How can a nanobody grip a surface where greasy side chains lie among charged groups and exposed loop backbone? It has to cover the nonpolar parts without stripping water from polar groups that find no new partner. This is the problem posed by the target here, a DUF2442 domain-containing protein from Magnetospirillum sp. LM-5. Every structure and effect below is computed, with nothing measured in a lab.

The target sequence is: MCPQAVSEGDRAVAVSPAVRPATSWRIAAVRPLADYRIWVRFNDGREGVVDMADLVNSPEAGLFSSLTDTALFDRAFLLHGAVTWPNGLDLAPDALYDLLKGRTECRLSP

The starting nanobody is: EVQLVESGGGVVQPGGSLRLSCVASRISLEHYIIAWYRQTPGNQRDWLATILEDGATFYADSVKGRFTVSRDNAKNTVYLQMNSLRPEDTALYYCRDLKGSYWGQGTLVTVSS

The predicted pose of the binder on its target:
């Protein structure tokens, strides 16, 4: 079961760096896949596929409905360890990390 | 510290055109992802358009076909060309570097008859 994605308008307000504690939940690599999926790998080597089809196609998608444009979806990149798109949308990497604990795939819902 | 400065706002009649500019100090905009947003009082900022480092462009549905984002590397400037302006385009317009936390100060566009 996948929790809700973080708000599209938020930007990270980093007031203090995490020095020693696990940054394992930060994403180190992302690759967009077909059918509104992304592959992610975290700093500690955990990896998996995040299926976003239900989220982006939902009437409750909000700004995530913009990602139905695959040209936009395919331009995911990393910003401060979070998957981000060119319109400023992002996903909370710690939420994705928890969803992929003991799994190779999860599905996001609205 | 890096600053983004918007300019080119003003008052224009419906159906008119304006070109906004986004200029940066201390960075080459060629290597940055620059997005345009606008904001009306009491509302969140709305994303309008983005230009990627490789020149690819993306637009919100509300402005597709009317607005064009472009970059002039020689002038270190990103432009937003706005055509067929409507009263609902009245807003404060901002440019933003999506890879960092750099915002411009905003330039006001008023579309009124």
């Amino acid at each position: 079961m996948c929790p809700q994605a973080v708000s599209e308008g938020d930007r990270a307000v980093a007031v203090s760096p995490a020095v020693r504690p696990a940054t394992s939940w930060r994403i180190a690599a992302v690759r967009p896949l077909a059918d509104y999926r992304i592959w992610v790998r975290f700093n500690d080597g955990r990896e998996g596929v995040v299926d976003m089809a239900d989220l982006v196609n939902s009437p409750e998608a909000g700004l995530f409905s913009s990602l139905t444009d695959t040209a936009l979806f395919d331009r995911a990149f990393l910003l401060h360890g979070a998957v981000t798109w060119p319109n400023g949308l992002d996903l909370a990497p710690d939420a994705l990390y928890d969803l992929l604990k003991g799994r190779t795939e999860c599905r996001l819902s609205p | 510290e890096v600053q983004l400065v918007e300019s080119g706002g003003g008052v224009v009649q419906p159906g008119g055109s304006l070109r906004l500019s986004c200029v940066a100090s201390r960075i080459s905009l060629e290597h940055y992802i620059i997005a345009w947003y606008r904001q009306t009082p009491g509302n969140q900022r709305d994303w309008l358009a983005t230009i990627l480092e490789d020149g690819a462009t993306f637009y919100a549905d509300s402005v597709k076909g009317r607005f064009t984002v472009s970059r002039d590397n020689a002038k270190n400037t990103v432009y937003l060309q706005m055509n067929s302006l409507r009263p609902e385009d009245t807003a404060l317009y901002y440019c933003r570097d999506l890879k960092g936390s750099y915002w411009g100060q905003g330039t006001l566009v008023t579309v009124s008859s």

Numbering runs sequentially along each chain and follows no antibody scheme. All changes are in the binder.

## Ser101Asp

Ser101 in CDR3 has no consistent contact with the target. What does Ser101Asp do?

The change is computed to be favorable, and this design becomes the running best. Asp101 only grazes the target's Leu79 and His80. Its carboxylate may suit the histidine, though such faint contact explains little.

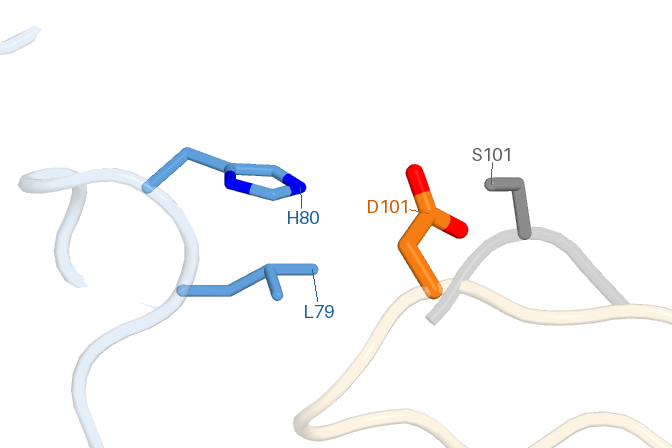
Ser101Asp, with the old side chain in gray, the new one in orange and target Leu79 and His80 in blue. Dashes in these pictures mark polar contacts in a single prediction; the text goes by what most predictions agree on, which may be fewer bonds.

## Leu52Trp

Leu52 in CDR2 rests against the target's Arg75 and Pro86. How does Leu52Trp fare?

The modelled interaction gets much weaker, so leucine stays. The binder can no longer be placed reliably, perhaps because the indole is too large for this space.

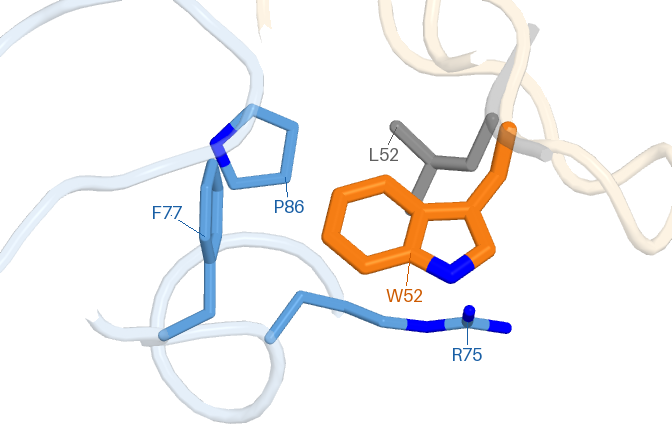
Leu52Trp beside target Arg75, Phe77 and Pro86.

## Thr50Val

Thr50 in CDR2 touches the target's Pro86 and hydrogen-bonds to its backbone. What follows from Thr50Val?

This is expected to reduce affinity sharply and is dropped. No dependable binding geometry emerges. Valine has threonine's shape with a methyl in place of the hydroxyl, which suggests that the hydrogen bond matters.

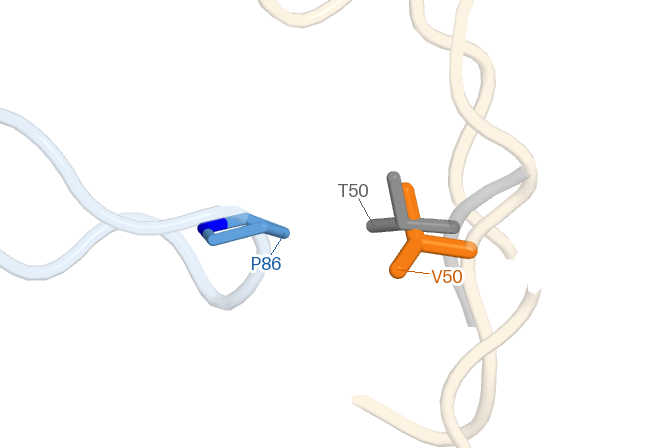
Thr50Val beside target Pro86.

## Thr50Ser

Thr50Ser keeps the hydroxyl that bonds to the target's Pro86 and removes the methyl. Which way does this go?

The modelled interaction gets stronger, and Ser50 joins the running best. The hydrogen bond survives, although binder residues 50 and 58 stop pressing against Pro86. The binder's Tyr37 now bonds to the backbone of target Asn87, while its Leu98 and Lys99 reach target Gly88 and Phe77, respectively. The smaller side chain may let the target loop settle more comfortably.

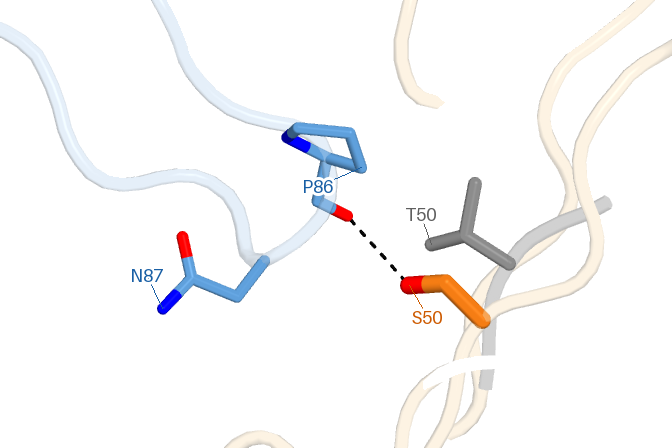
Thr50Ser with target Pro86 and Asn87.

## Leu98Phe

Leu98 in CDR3 lies against the target's Pro86 and Gly88. What comes of Leu98Phe?

Predicted affinity is about the same, and leucine is retained. The ring keeps those partners and adds target Phe77, and the binder's Ser50 and Phe58 close onto Pro86. However, the recent contacts of binder Tyr37 and Lys99 disappear, so gains and losses may cancel.

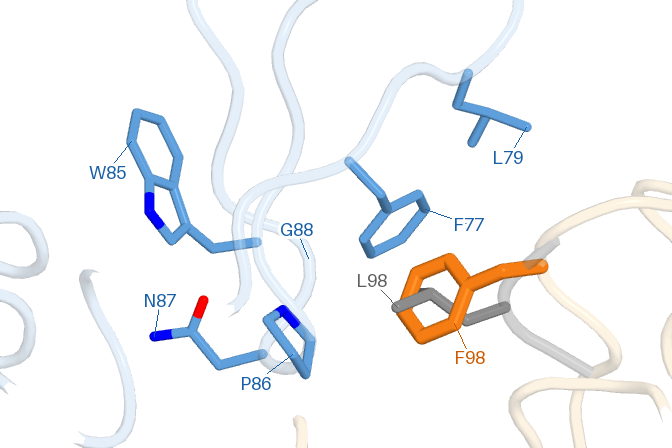
Leu98Phe among target Phe77, Trp85, Pro86 and Gly88.

## Ala56Asp, Phe58Tyr, Arg96Leu and Leu98Val

In CDR2, Ala56 brushes target Arg75, and Phe58 covers target Ala71, Leu72 and Arg75. In CDR3, Arg96 skims target Gly88, and Leu98 meets target Pro86 and Gly88. What if Ala56Asp, Phe58Tyr, Arg96Leu and Leu98Val come together?

The set is computed to be strongly unfavorable, and none of it is kept. The complex becomes uncertain, and this design cannot show which change is responsible.

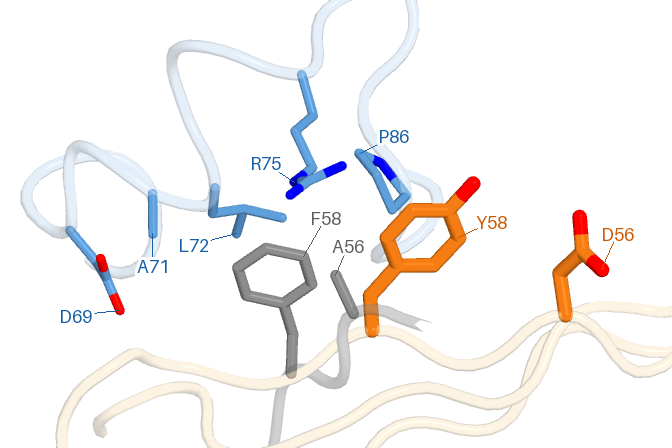
Phe58Tyr and Ala56Asp near target Ala71, Leu72 and Arg75.

## Leu98Asp

Leu98Asp puts a short, acidic side chain where leucine touches the target's Pro86 and Gly88. What is the effect?

A large loss of affinity is expected, so Leu98 remains. The binder finds no well-defined position, plausibly because burying a carboxylate against proline and glycine costs it water without offering an opposite charge.

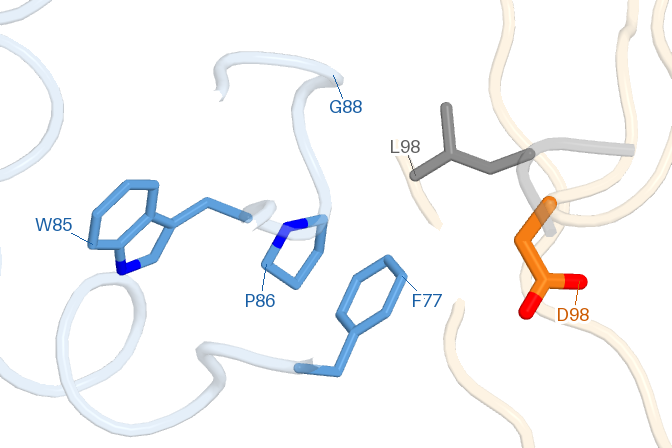
Leu98Asp laid onto the earlier design's pose, with target Phe77, Trp85, Pro86 and Gly88.

## Leu98Arg

And what of Leu98Arg, which offers the same target residues, Pro86 and Gly88, a long, positive side chain?

The modelled interaction again gets far weaker, and the change is discarded. Placement is once more unreliable. With both charges disfavored and phenylalanine tolerated, this position appears to need a nonpolar group.

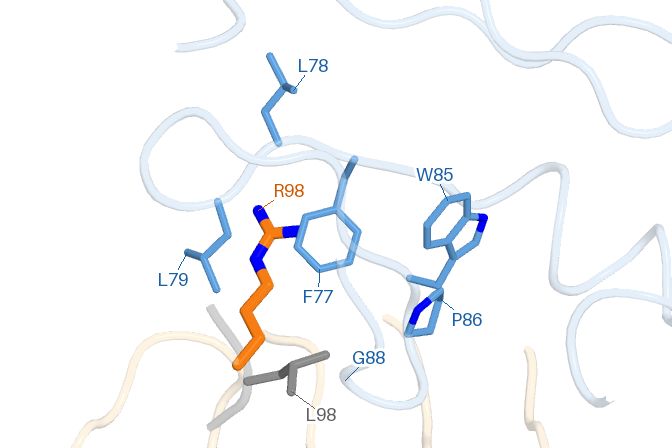
Leu98Arg laid onto the earlier design's pose, near target Phe77, Trp85, Pro86 and Gly88.

## Lys99Tyr

Lys99 in CDR3 leans on the target's Phe77. How does Lys99Tyr compare?

It is expected to enhance affinity and is carried forward. Tyr99 has the same partner, but its ring probably offers Phe77 a broader, more rigid surface than the flexible lysine does.

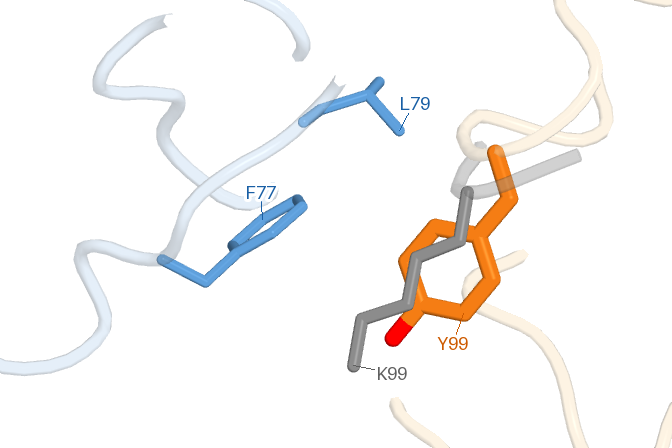
Lys99Tyr with target Phe77 and Leu79.

## Tyr99Phe

Tyr99 now sits against the target's Phe77. What happens when Tyr99Phe removes its hydroxyl?

The result is computed to be unfavorable, so tyrosine stays. Phe99 still meets Phe77, and the contacts do not explain the hydroxyl's apparent value.

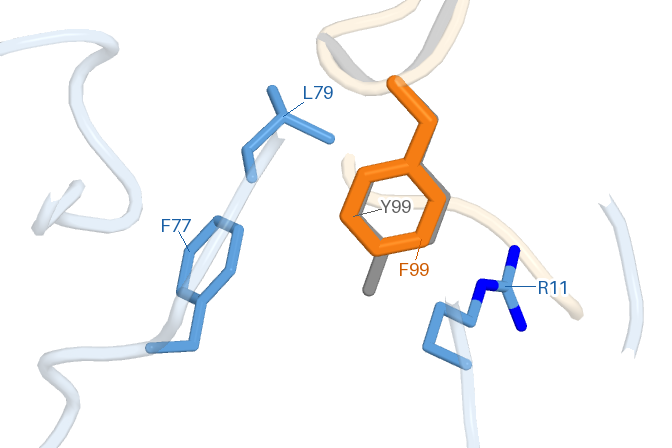
Tyr99Phe, with the old binder laid onto the new pose, near target Arg11, Phe77 and Leu79.

## Phe58Pro

Phe58 spans the target's helical residues Ala71, Leu72 and Arg75. Where does Phe58Pro lead?

The modelled interaction weakens greatly, and the running best stands. Of those partners, Pro58 keeps only Leu72. Binder Trp47 also reaches Leu72, and binder Lys64 forms a salt bridge with target Asp69, but these apparently cannot replace the broad ring. Proline may also distort the binder's backbone.

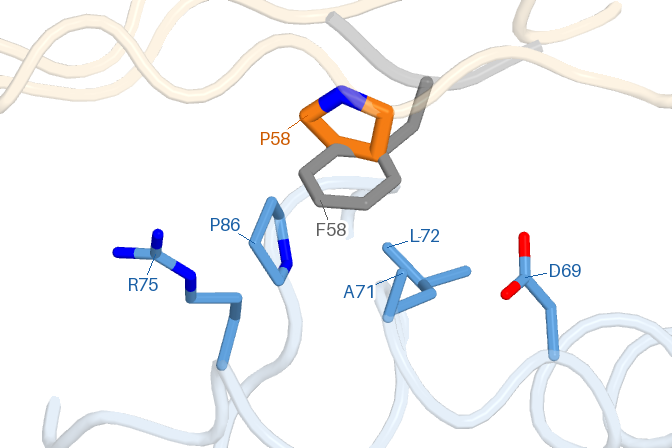
Phe58Pro near target Asp69, Ala71, Leu72 and Arg75.

## Ser28Pro, Tyr32Glu, Ile33Leu and Gly100His

Ile33 in CDR1 touches the target's Phe77, whereas the binder's Ser28, Tyr32 and Gly100 make no lasting contact. What do Ser28Pro, Tyr32Glu, Ile33Leu and Gly100His do together?

The combination is computed to be favorable, and all four enter the running best. Leu33 reaches both Phe77 and Pro86 of the target, while the other three still lack steady partners. Binder Phe58 regains Pro86, and binder Asp101 now lies against target Leu79 and hydrogen-bonds to target His80, although the bond from binder Tyr37 is lost. A closer overall fit is plausible, but no single change can take the credit.

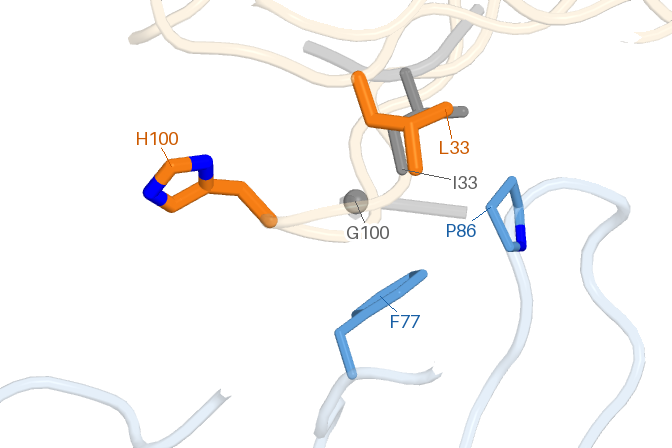
Ile33Leu and Gly100His with target Phe77 and Pro86.

## Leu33Ala

Leu33 bridges the target's Phe77 and Pro86. What does trimming it with Leu33Ala do?

The modelled interaction is essentially unchanged, and Leu33 is kept. Ala33 loses touch with the target, and binder Leu98 leaves target Gly88. Meanwhile, binder Trp47 hydrogen-bonds to the Pro86 backbone and binder Ser50 nestles against that proline. Either these shifts compensate or the leucine contributes little.

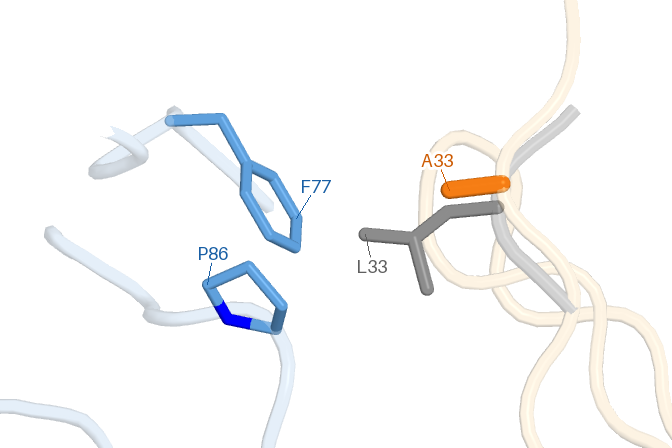
Leu33Ala beside target Phe77 and Pro86.

## Phe58Tyr

Phe58 now contacts the target's Ala71, Leu72, Arg75 and Pro86. How does Phe58Tyr fare on its own?

It is expected to reduce affinity greatly and is not adopted. Tyr58 hydrogen-bonds to the Ala71 backbone and still touches Ala71 and Leu72, but gives up Arg75 and Pro86. Accommodating the hydroxyl may pull the ring out of place, so a new hydrogen bond need not be a net gain.

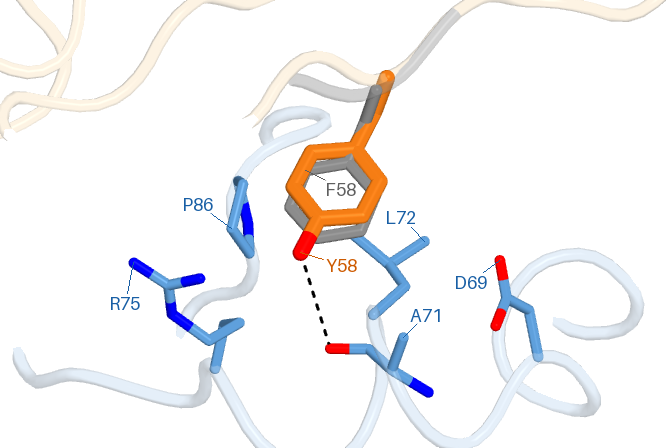
Phe58Tyr among target Ala71, Leu72, Arg75 and Pro86.

## Tyr99Ile

Tyr99Ile swaps the ring lying on the target's Phe77 for a branched aliphatic group. What results?

The swap is computed to be highly unfavorable, leaving Tyr99 in place. Ile99 still touches Phe77, but binder Asp101 loses its hold on target Leu79 and His80. Tyrosine may therefore help position the neighboring stretch of CDR3.

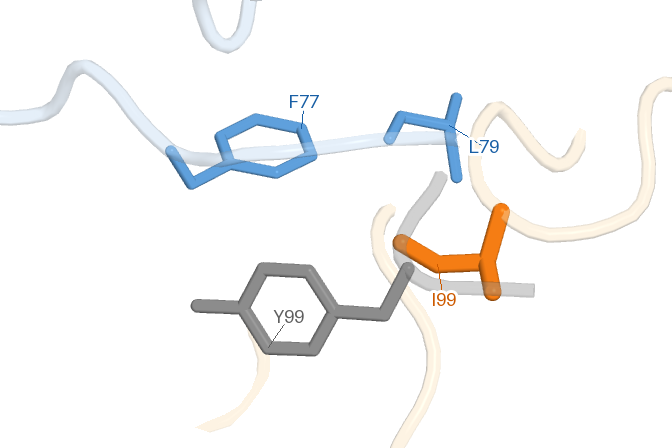
Tyr99Ile with target Phe77 and Leu79.

## Leu52Arg

Leu52 adjoins the target's Pro86 and Arg75, and that arginine forms a salt bridge with binder Asp54. What does Leu52Arg bring?

Predicted affinity falls steeply, and the design is set aside. Arg52 puts its positive charge near Arg75, the salt bridge breaks, and binder Phe58 and Leu98 lose target Ala71 and Pro86, respectively. Binder Tyr37 recovers its bond to target Asn87, but repulsion probably dominates.

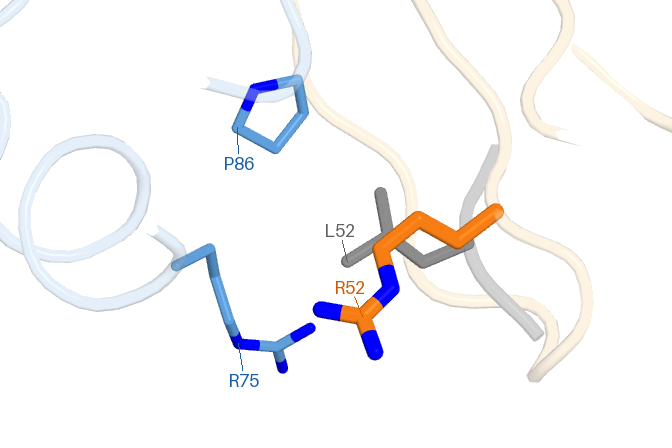
Leu52Arg beside target Arg75 and Pro86.

## Leu33Trp, Ser50Asp, Leu98Thr and Tyr99Leu

The binder's Leu33 and Tyr99 touch target Phe77, its Leu33 and Leu98 touch target Pro86, and Leu98 also meets target Gly88. Its Ser50 bonds to the Pro86 backbone. How do Leu33Trp, Ser50Asp, Leu98Thr and Tyr99Leu act in combination?

The modelled interaction gets much weaker, and none is carried forward. No trustworthy arrangement is found. Losing the serine hydroxyl or the tyrosine ring could contribute, but the effects cannot be separated.

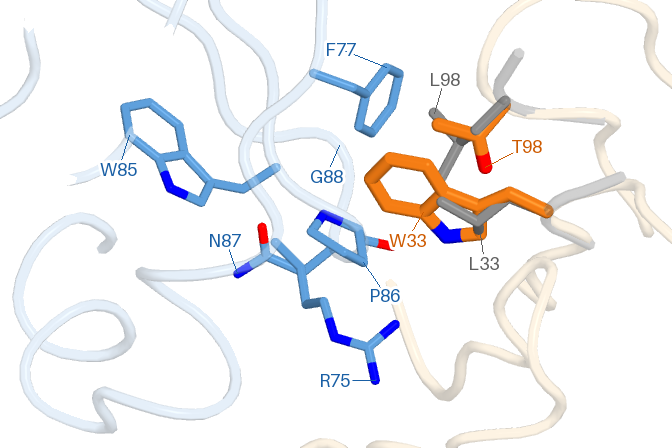
Leu33Trp and Leu98Thr laid onto the earlier design's pose, near target Phe77, Pro86 and Gly88.

## Leu52Tyr

Leu52Tyr places a phenol ring where leucine meets the target's Arg75 and Pro86. How does the design respond?

It is computed to be very unfavorable, so Leu52 stays. Tyr52 keeps both partners and hydrogen-bonds to the Arg75 backbone, while binder Trp47 bonds to the Pro86 backbone. Yet binder Phe58 loses Pro86, and binder Leu98 loses target Gly88. As with tryptophan, extra bulk may disturb the surrounding fit.

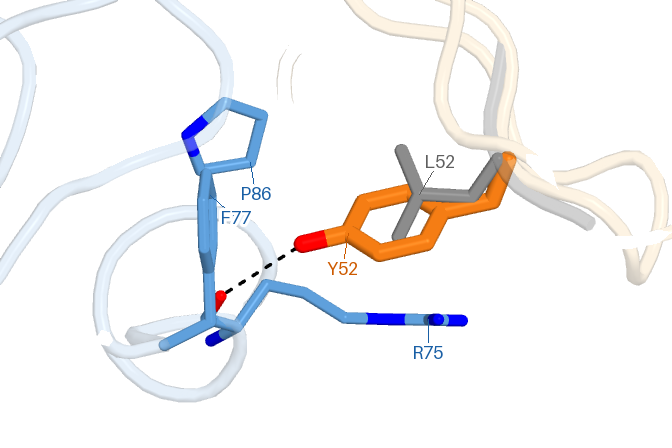
Leu52Tyr with target Arg75, Phe77 and Pro86.

## What the target wants

The best design overall carries Ser28Pro, Tyr32Glu, Ile33Leu, Thr50Ser, Lys99Tyr, Gly100His and Ser101Asp. Its interface is predicted with confidence, and its modelled interaction is far stronger than that of the starting nanobody.

Its sequence is: EVQLVESGGGVVQPGGSLRLSCVASRIPLEHELIAWYRQTPGNQRDWLASILEDGATFYADSVKGRFTVSRDNAKNTVYLQMNSLRPEDTALYYCRDLYHDYWGQGTLVTVSS

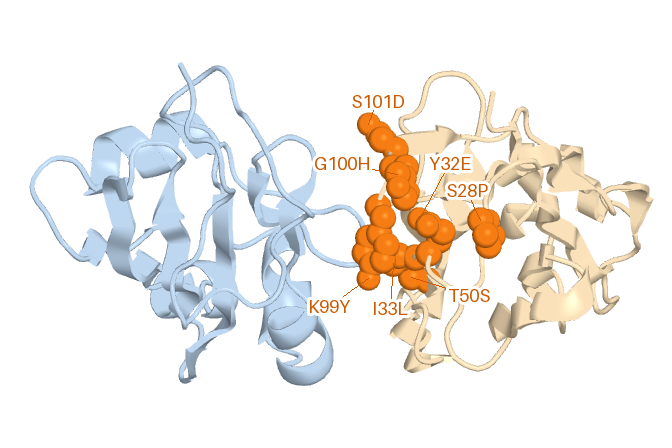
The final complex, with the target in pale blue, the binder in pale orange and side chains that differ from the start as orange spheres.

The predictions favor a binder that surrounds the target's Pro86 with nonpolar side chains and offers its backbone a small hydroxyl, best supplied by Ser50. They favor leucine at binder position 52, phenylalanine at 58 against the target helix, and leucine or phenylalanine at 98. Around this core, they prefer Tyr99 on target Phe77 and Asp101 by target Leu79 and His80. Binder Asp54 pairs with target Arg75 and framework Trp47 rests on target Asn87, though neither is varied here. Binder position 33 tolerates alanine.

The predictions disfavor large rings or positive charge at binder position 52, either charge at 98, loss of the hydroxyl at 50, proline or tyrosine at 58, and phenylalanine or especially isoleucine at 99. At positions 52 and 58, they favor preserving the nonpolar fit over adding a hydrogen bond.